# Side-chain swaps in a minibinder against a PIN domain nuclease

The target is the PIN domain nuclease of a toxin-antitoxin system from Actinomycetes.

Target sequence: MSASPGTARLLLDTHVLLWWAQDSDELADDLKERIDTELEVYVSAATMWELSIKAAAGKIDLPDDLAEWAEQSGLRALPIDMTHAVLAGMLPMIHRDPFDRMLVAQALAEKLTLVTRDRFIQKYDVPILEA

Starting binder sequence: QSKYFDVQRIYRENPEKQKELEEVIRALFELAKKYKEVFKKHKLLAEFADVKDYEEFKKRMSEKLSPKAQIFLLNDLLKEIQ

All structures and binding effects here were computed, not measured, and may be mistaken.

## 1. A69V

The A69V mutant ranked far worse than its parent, the starting design. In helix 5 of the binder, A69 only grazed target E71, Q72, S73 and G74. With valine, the binder could not be placed reliably, perhaps because a branched side chain crowded this stretch of the target.

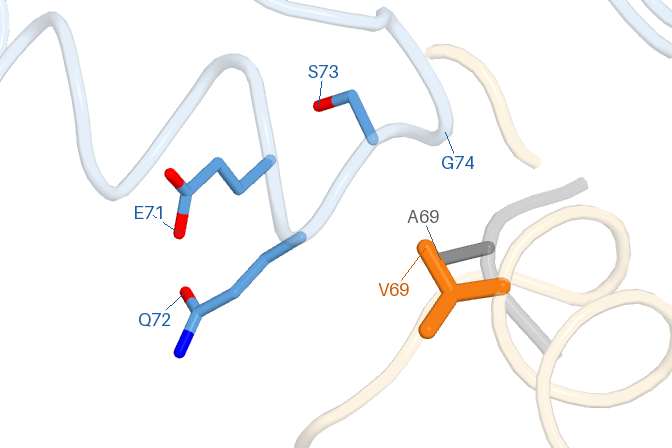
A69V beside target E71, Q72, S73 and G74, with the old side chain gray, the new one orange and target residues blue. Throughout, dashed lines are the polar contacts of just the one model drawn; only those that persist from model to model count as bonds in the text.

## 2. A69R

Predicted binding was weaker with A69R. Again the complex had no dependable model. Both replacements were larger than alanine, suggesting limited room, though arginine's flexibility may have made it less costly than valine.

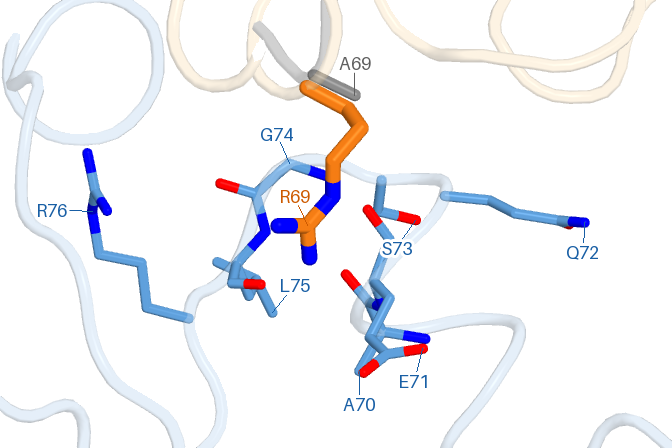
A69R laid onto the parent's pose, near target residues A70 through R76.

## 3. K68R

K68R was inferior by the score. Binder K68, in helix 5, rested against target W20, V41 and G74 and hydrogen-bonded to the backbone of I35 and E38. Arginine kept these contacts and added backbone bonds to L39 and G74.

Elsewhere, binder Y4 gained target P63, but binder Q8 lost its bond to target S73, R9 its salt bridge to D23, and F72 its packing on G74. Accommodating the broader guanidinium group may have cost more than the extra bonds returned.

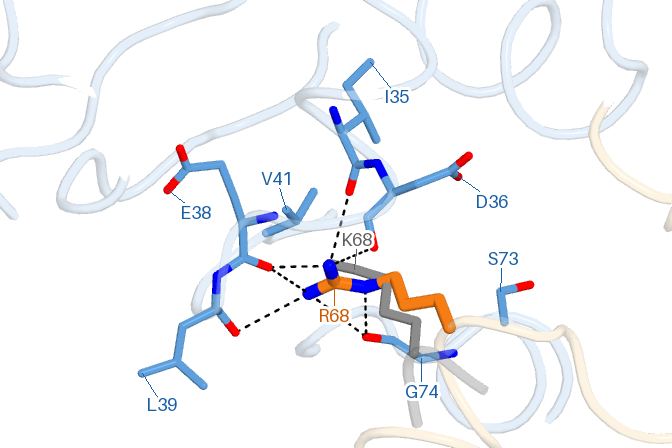
K68R among target I35, D36, E38, L39, V41, S73 and G74.

## 4. R9E + K68S

Together, R9E + K68S ranked far worse, and the binder's position became uncertain. R9, in binder helix 1, had formed a salt bridge with target D23 while lying near the like-charged K32. Glutamate would be expected to repel D23, and serine is too short for lysine's backbone bonds. The two effects could not be separated.

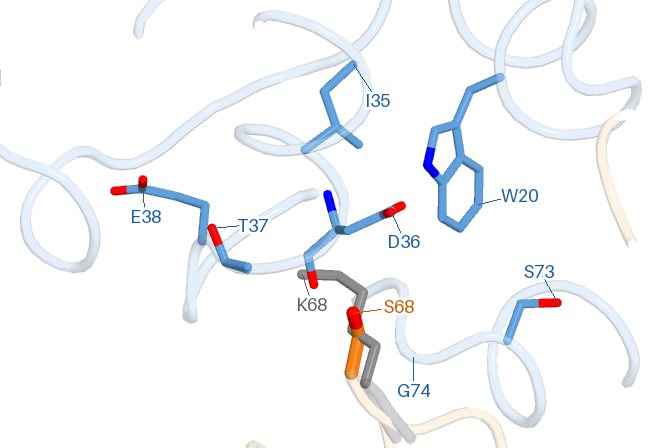
K68S laid onto the parent's pose, near target W20, I35, D36, T37, E38, S73 and G74.

## 5. V7E

V7E left predicted binding about the same. V7, in the binder's N-terminal loop, had leaned on target D23. Glutamate made no lasting target contact, while binder F5 gained packing on target W69. The valine contact seemed dispensable.

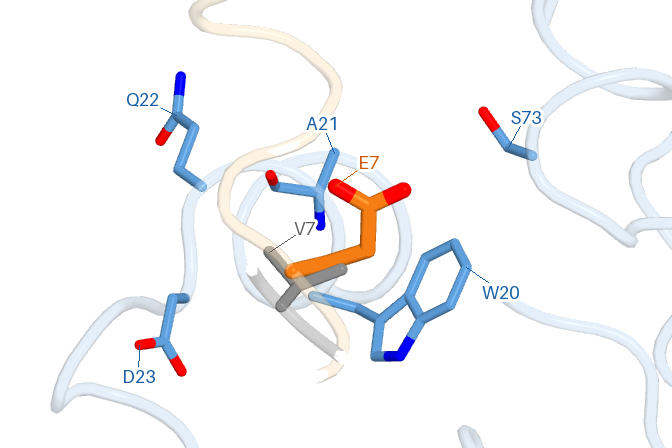
V7E near target W20, A21, Q22, D23 and S73.

## 6. L44F

The L44F mutant ranked about level with the parent. Binder loop residue L44 touched target E71, and phenylalanine extended this to target E68 and Q72. Binder Y4 also gained target P63, and binder K68 bonded to the backbone of target D36. Covering more of this polar surface with a hydrophobic ring apparently offered little.

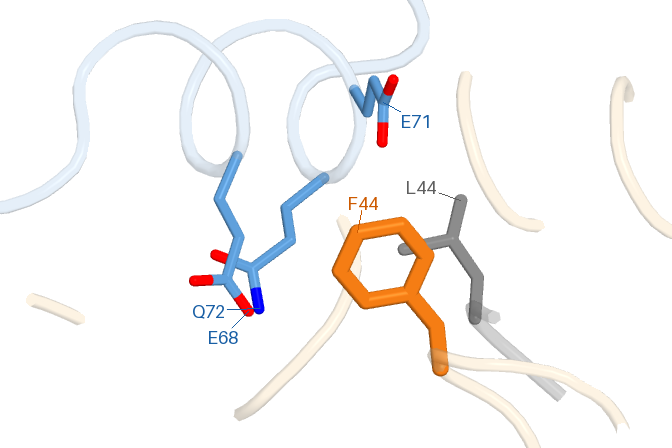
L44F beside target E68, E71 and Q72.

## 7. L65T + F72Y

L65T + F72Y was predicted to bind more weakly. In the parent, binder loop residue L65 lay against target Q72, and F72, in helix 5, against target G74 and R76. Both swaps introduced hydroxyl groups at packing positions, but with no trustworthy model of the complex, neither could be singled out.

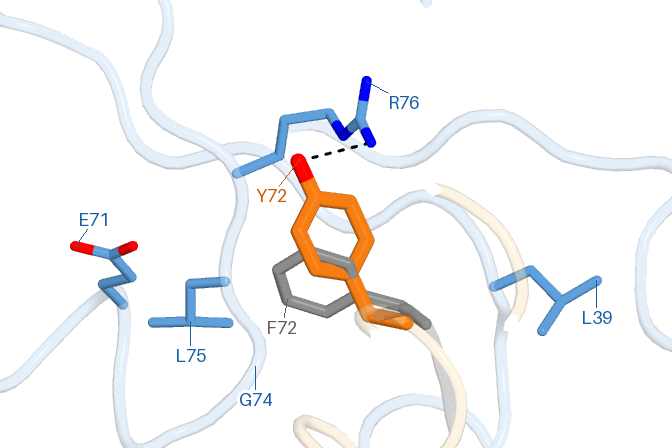
F72Y near target L39, E71, G74, L75 and R76.

## 8. K68F

With K68F, predicted binding was much weaker. No reliable binding arrangement emerged. Phenylalanine has no side-chain donor to replace lysine's bonds to the backbone of target I35 and E38, and its ring may also have fitted poorly beside W20.

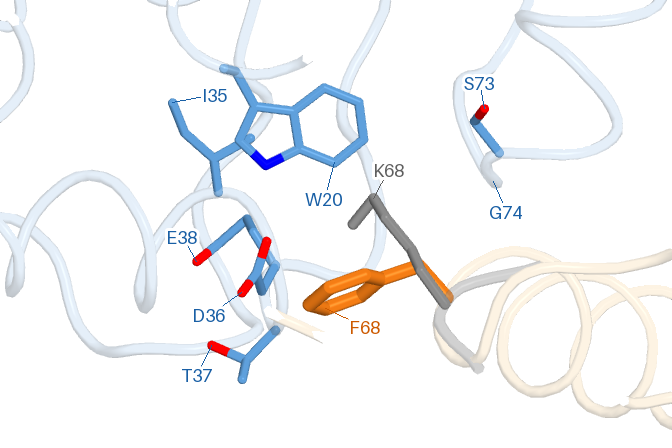
K68F laid onto the parent's pose, near target W20, I35, D36, T37, E38, S73 and G74.

## 9. K68H

K68H ranked far below the parent. Its placement on the target was also unresolved. Histidine can donate hydrogen bonds, but it is shorter than lysine and usually neutral. Taken together, the swaps at binder position 68 suggested a need for a long, slender, positively charged side chain.

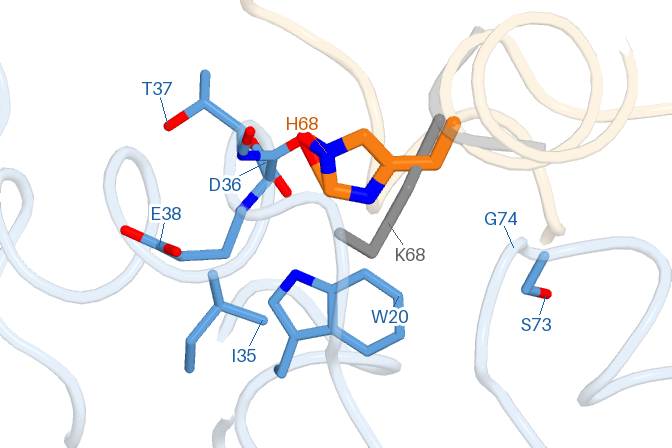
K68H near target W20, I35, D36, T37, E38, S73 and G74.

## 10. R9A + K43M

The double swap R9A + K43M was far inferior by the score. It removed the charges that paired binder R9 with target D23 and binder loop residue K43 with target E71, and no convincing complex was found. Lost attraction to the acidic surface was a plausible cause, but each swap's share was unknown.

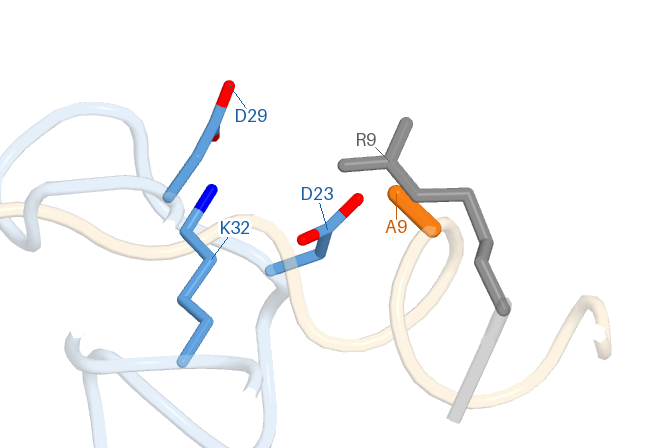
R9A laid onto the parent's pose, near target D23, D29 and K32.

## 11. Y11N

Y11N ranked worse. Y11, in binder helix 1, had rested on target T37, whereas asparagine found no stable partner and the binder shifted. Binder S2 and Y4 picked up target D61 and Q22 respectively, but binder V7 left target D23, and binder Q8 left target W20 and D36. The tyrosine may have helped hold this end in place.

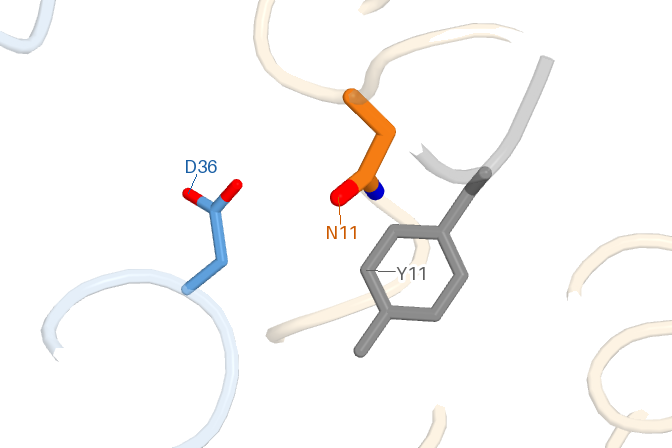
Y11N near target D36, with the parent laid onto the mutant's pose.

## 12. R9Y

Predicted binding weakened with R9Y. Tyrosine still touched target D23 but could not form a salt bridge. Binder V7, Q8 and I10 also lost packing on target D23, D36 and T37 respectively. This single swap suggested that arginine's charge was useful despite the nearby target K32, consistent with both earlier double mutants that replaced it.

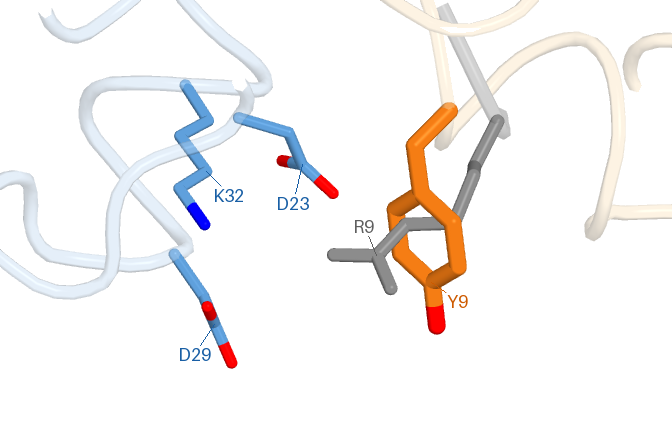
R9Y near target D23, D29 and K32.

## 13. F72L

F72L was about equal to the parent by the score. Leucine lay on target G74 and R76 as phenylalanine had. Binder Y4 and K68 gained packing on target P63 and D36 respectively, while binder I10 lost target T37. An aromatic ring appeared unnecessary here.

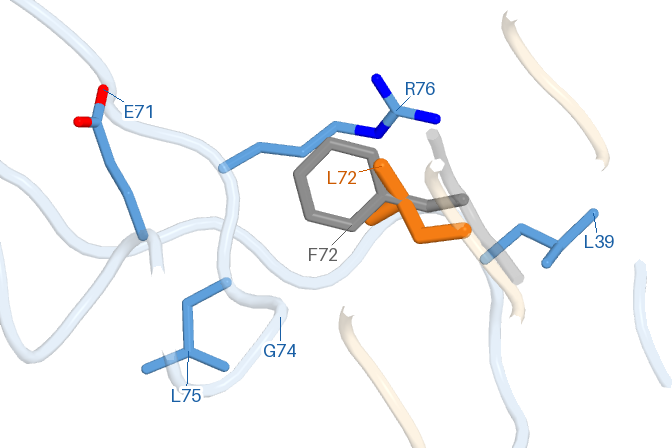
F72L near target L39, E71, G74, L75 and R76.

## 14. F72M

The F72M mutant was predicted to bind more tightly, and it replaced the starting design as the parent. Methionine retained the packing on target G74 and R76. Binder K68 gained target D36, and binder I10 lost target T37. Leucine had produced those changes too, so the contacts did not explain the gain. A flexible, unbranched chain may have fitted this surface more closely.

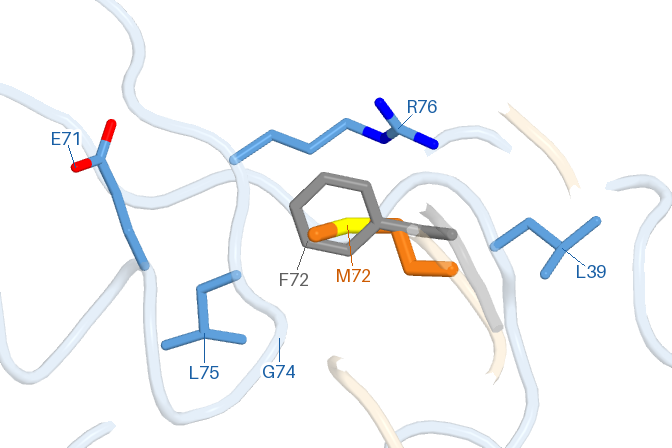
F72M near target L39, E71, G74, L75 and R76.

## 15. I71V

I71V made little difference to the ranking against the F72M parent. At this helix 5 position, isoleucine and the smaller valine both merely brushed target L39. Binder Q8 lost its packing on target W20 and its bond to the S73 backbone, without an evident net penalty.

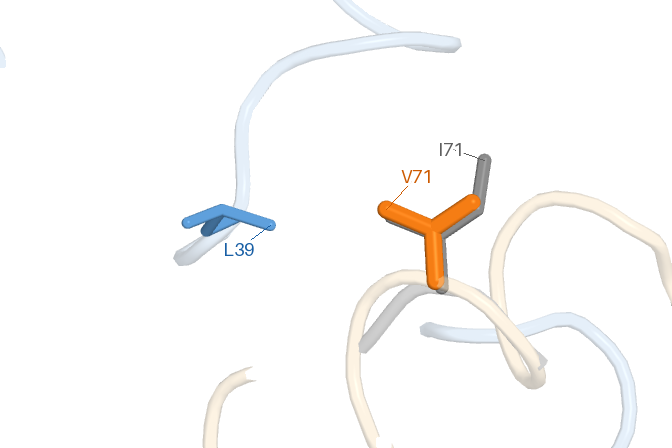
I71V beside target L39.

## 16. M72H

M72H was predicted to bind much more weakly. Histidine stayed against target R76 and hydrogen-bonded to it, but lost methionine's contact with G74. Binder K68 and N75 also lost packing on target D36 and L39 respectively. Since phenylalanine, leucine and methionine all covered G74, nonpolar packing there seemed more valuable than the new bond.

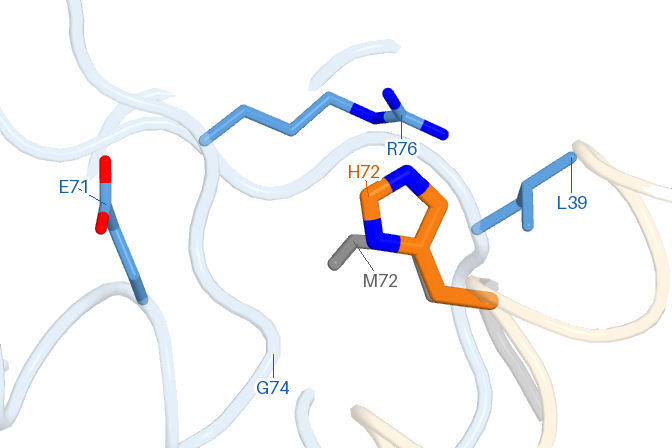
M72H near target L39, E71, G74 and R76.

## 17. V7G + A27E

V7G + A27E ranked better and became the parent, with M72 retained. In the F72M model, binder V7 had lain against target A21 and Q22. Glycine only skimmed target D23, on which binder R9 gained packing. Position 27, in binder helix 2, had no persistent target contact before or after.

Glycine may have let the loop settle differently, or the glutamate may have acted indirectly. Neither swap was tested alone.

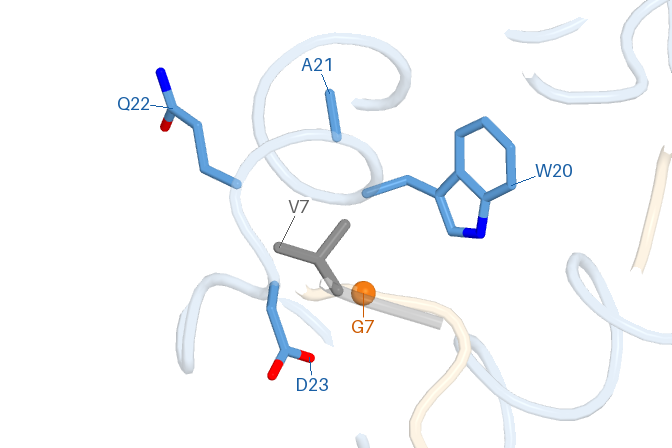
V7G near target W20, A21, Q22 and D23.

## 18. Y4L + D76A

Y4L + D76A was inferior by the score, so the parent was kept. Y4, in the binder's N-terminal loop, had packed on target W69 and Q72 and hydrogen-bonded to Q72. Leucine lost Q72 and reached A21, Q22 and P63, keeping the packing and backbone bond with W69. In helix 5, D76A removed the salt bridge to target R76.

Binder D6 and G7 gained backbone bonds to target A21, and binder A69 met target Q72, but binder K68 and N75 lost packing on target D36 and L39. Either swap could have caused the decline.

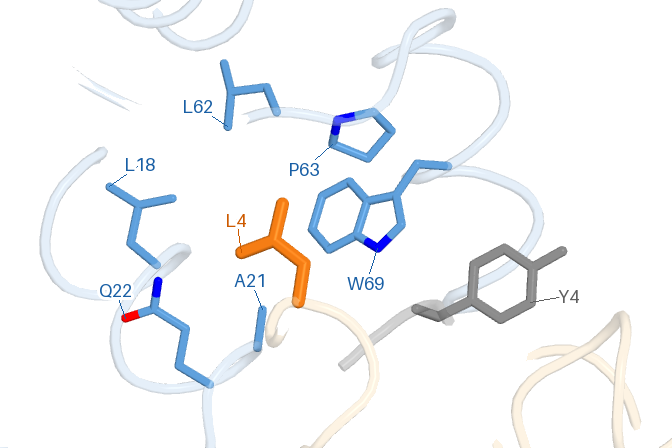
Y4L near target L18, A21, Q22, L62, P63 and W69, with the parent laid onto the mutant's pose.

## What the predictions favor

The best design was mutant 17, carrying V7G + A27E + F72M. It ranked far better than the starting design, and its interface was predicted with confidence.

Final binder sequence: QSKYFDGQRIYRENPEKQKELEEVIRELFELAKKYKEVFKKHKLLAEFADVKDYEEFKKRMSEKLSPKAQIMLLNDLLKEIQ

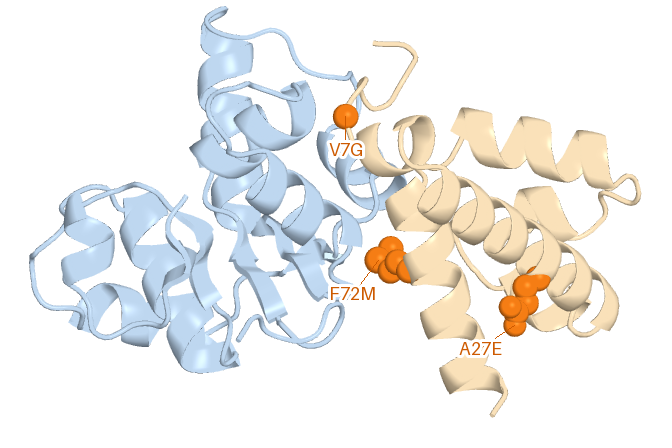
The final complex, with the target pale blue, the binder pale orange and side chains that differ from the start as orange spheres.

The predictions favored an interface centered on binder helix 5. Position 68 called for lysine, lying along target W20, V41 and G74 and bonding to the backbone of I35 and E38. Binder position 72 needed a nonpolar side chain over target G74 and R76, with methionine the best tried. Binder position 69 did best as alanine.

At binder helix 1, the predictions favored R9, which ended up paired with target D23 and D29, and Y11 over asparagine. Binder K43 and D76 complemented target E71 and R76, and binder Y4 lay on target W69, though these were changed only in double mutants. Binder Q8 and S66 bonded to the target backbone around S73 but were never varied. Binder positions 7, 44 and 71 tolerated the swaps tried.

The changes to avoid were replacing binder K68, enlarging A69, removing the positive charge of R9, putting asparagine at 11, and trading nonpolar packing at 72 for histidine. Extra contacts alone did not ensure stronger predicted binding.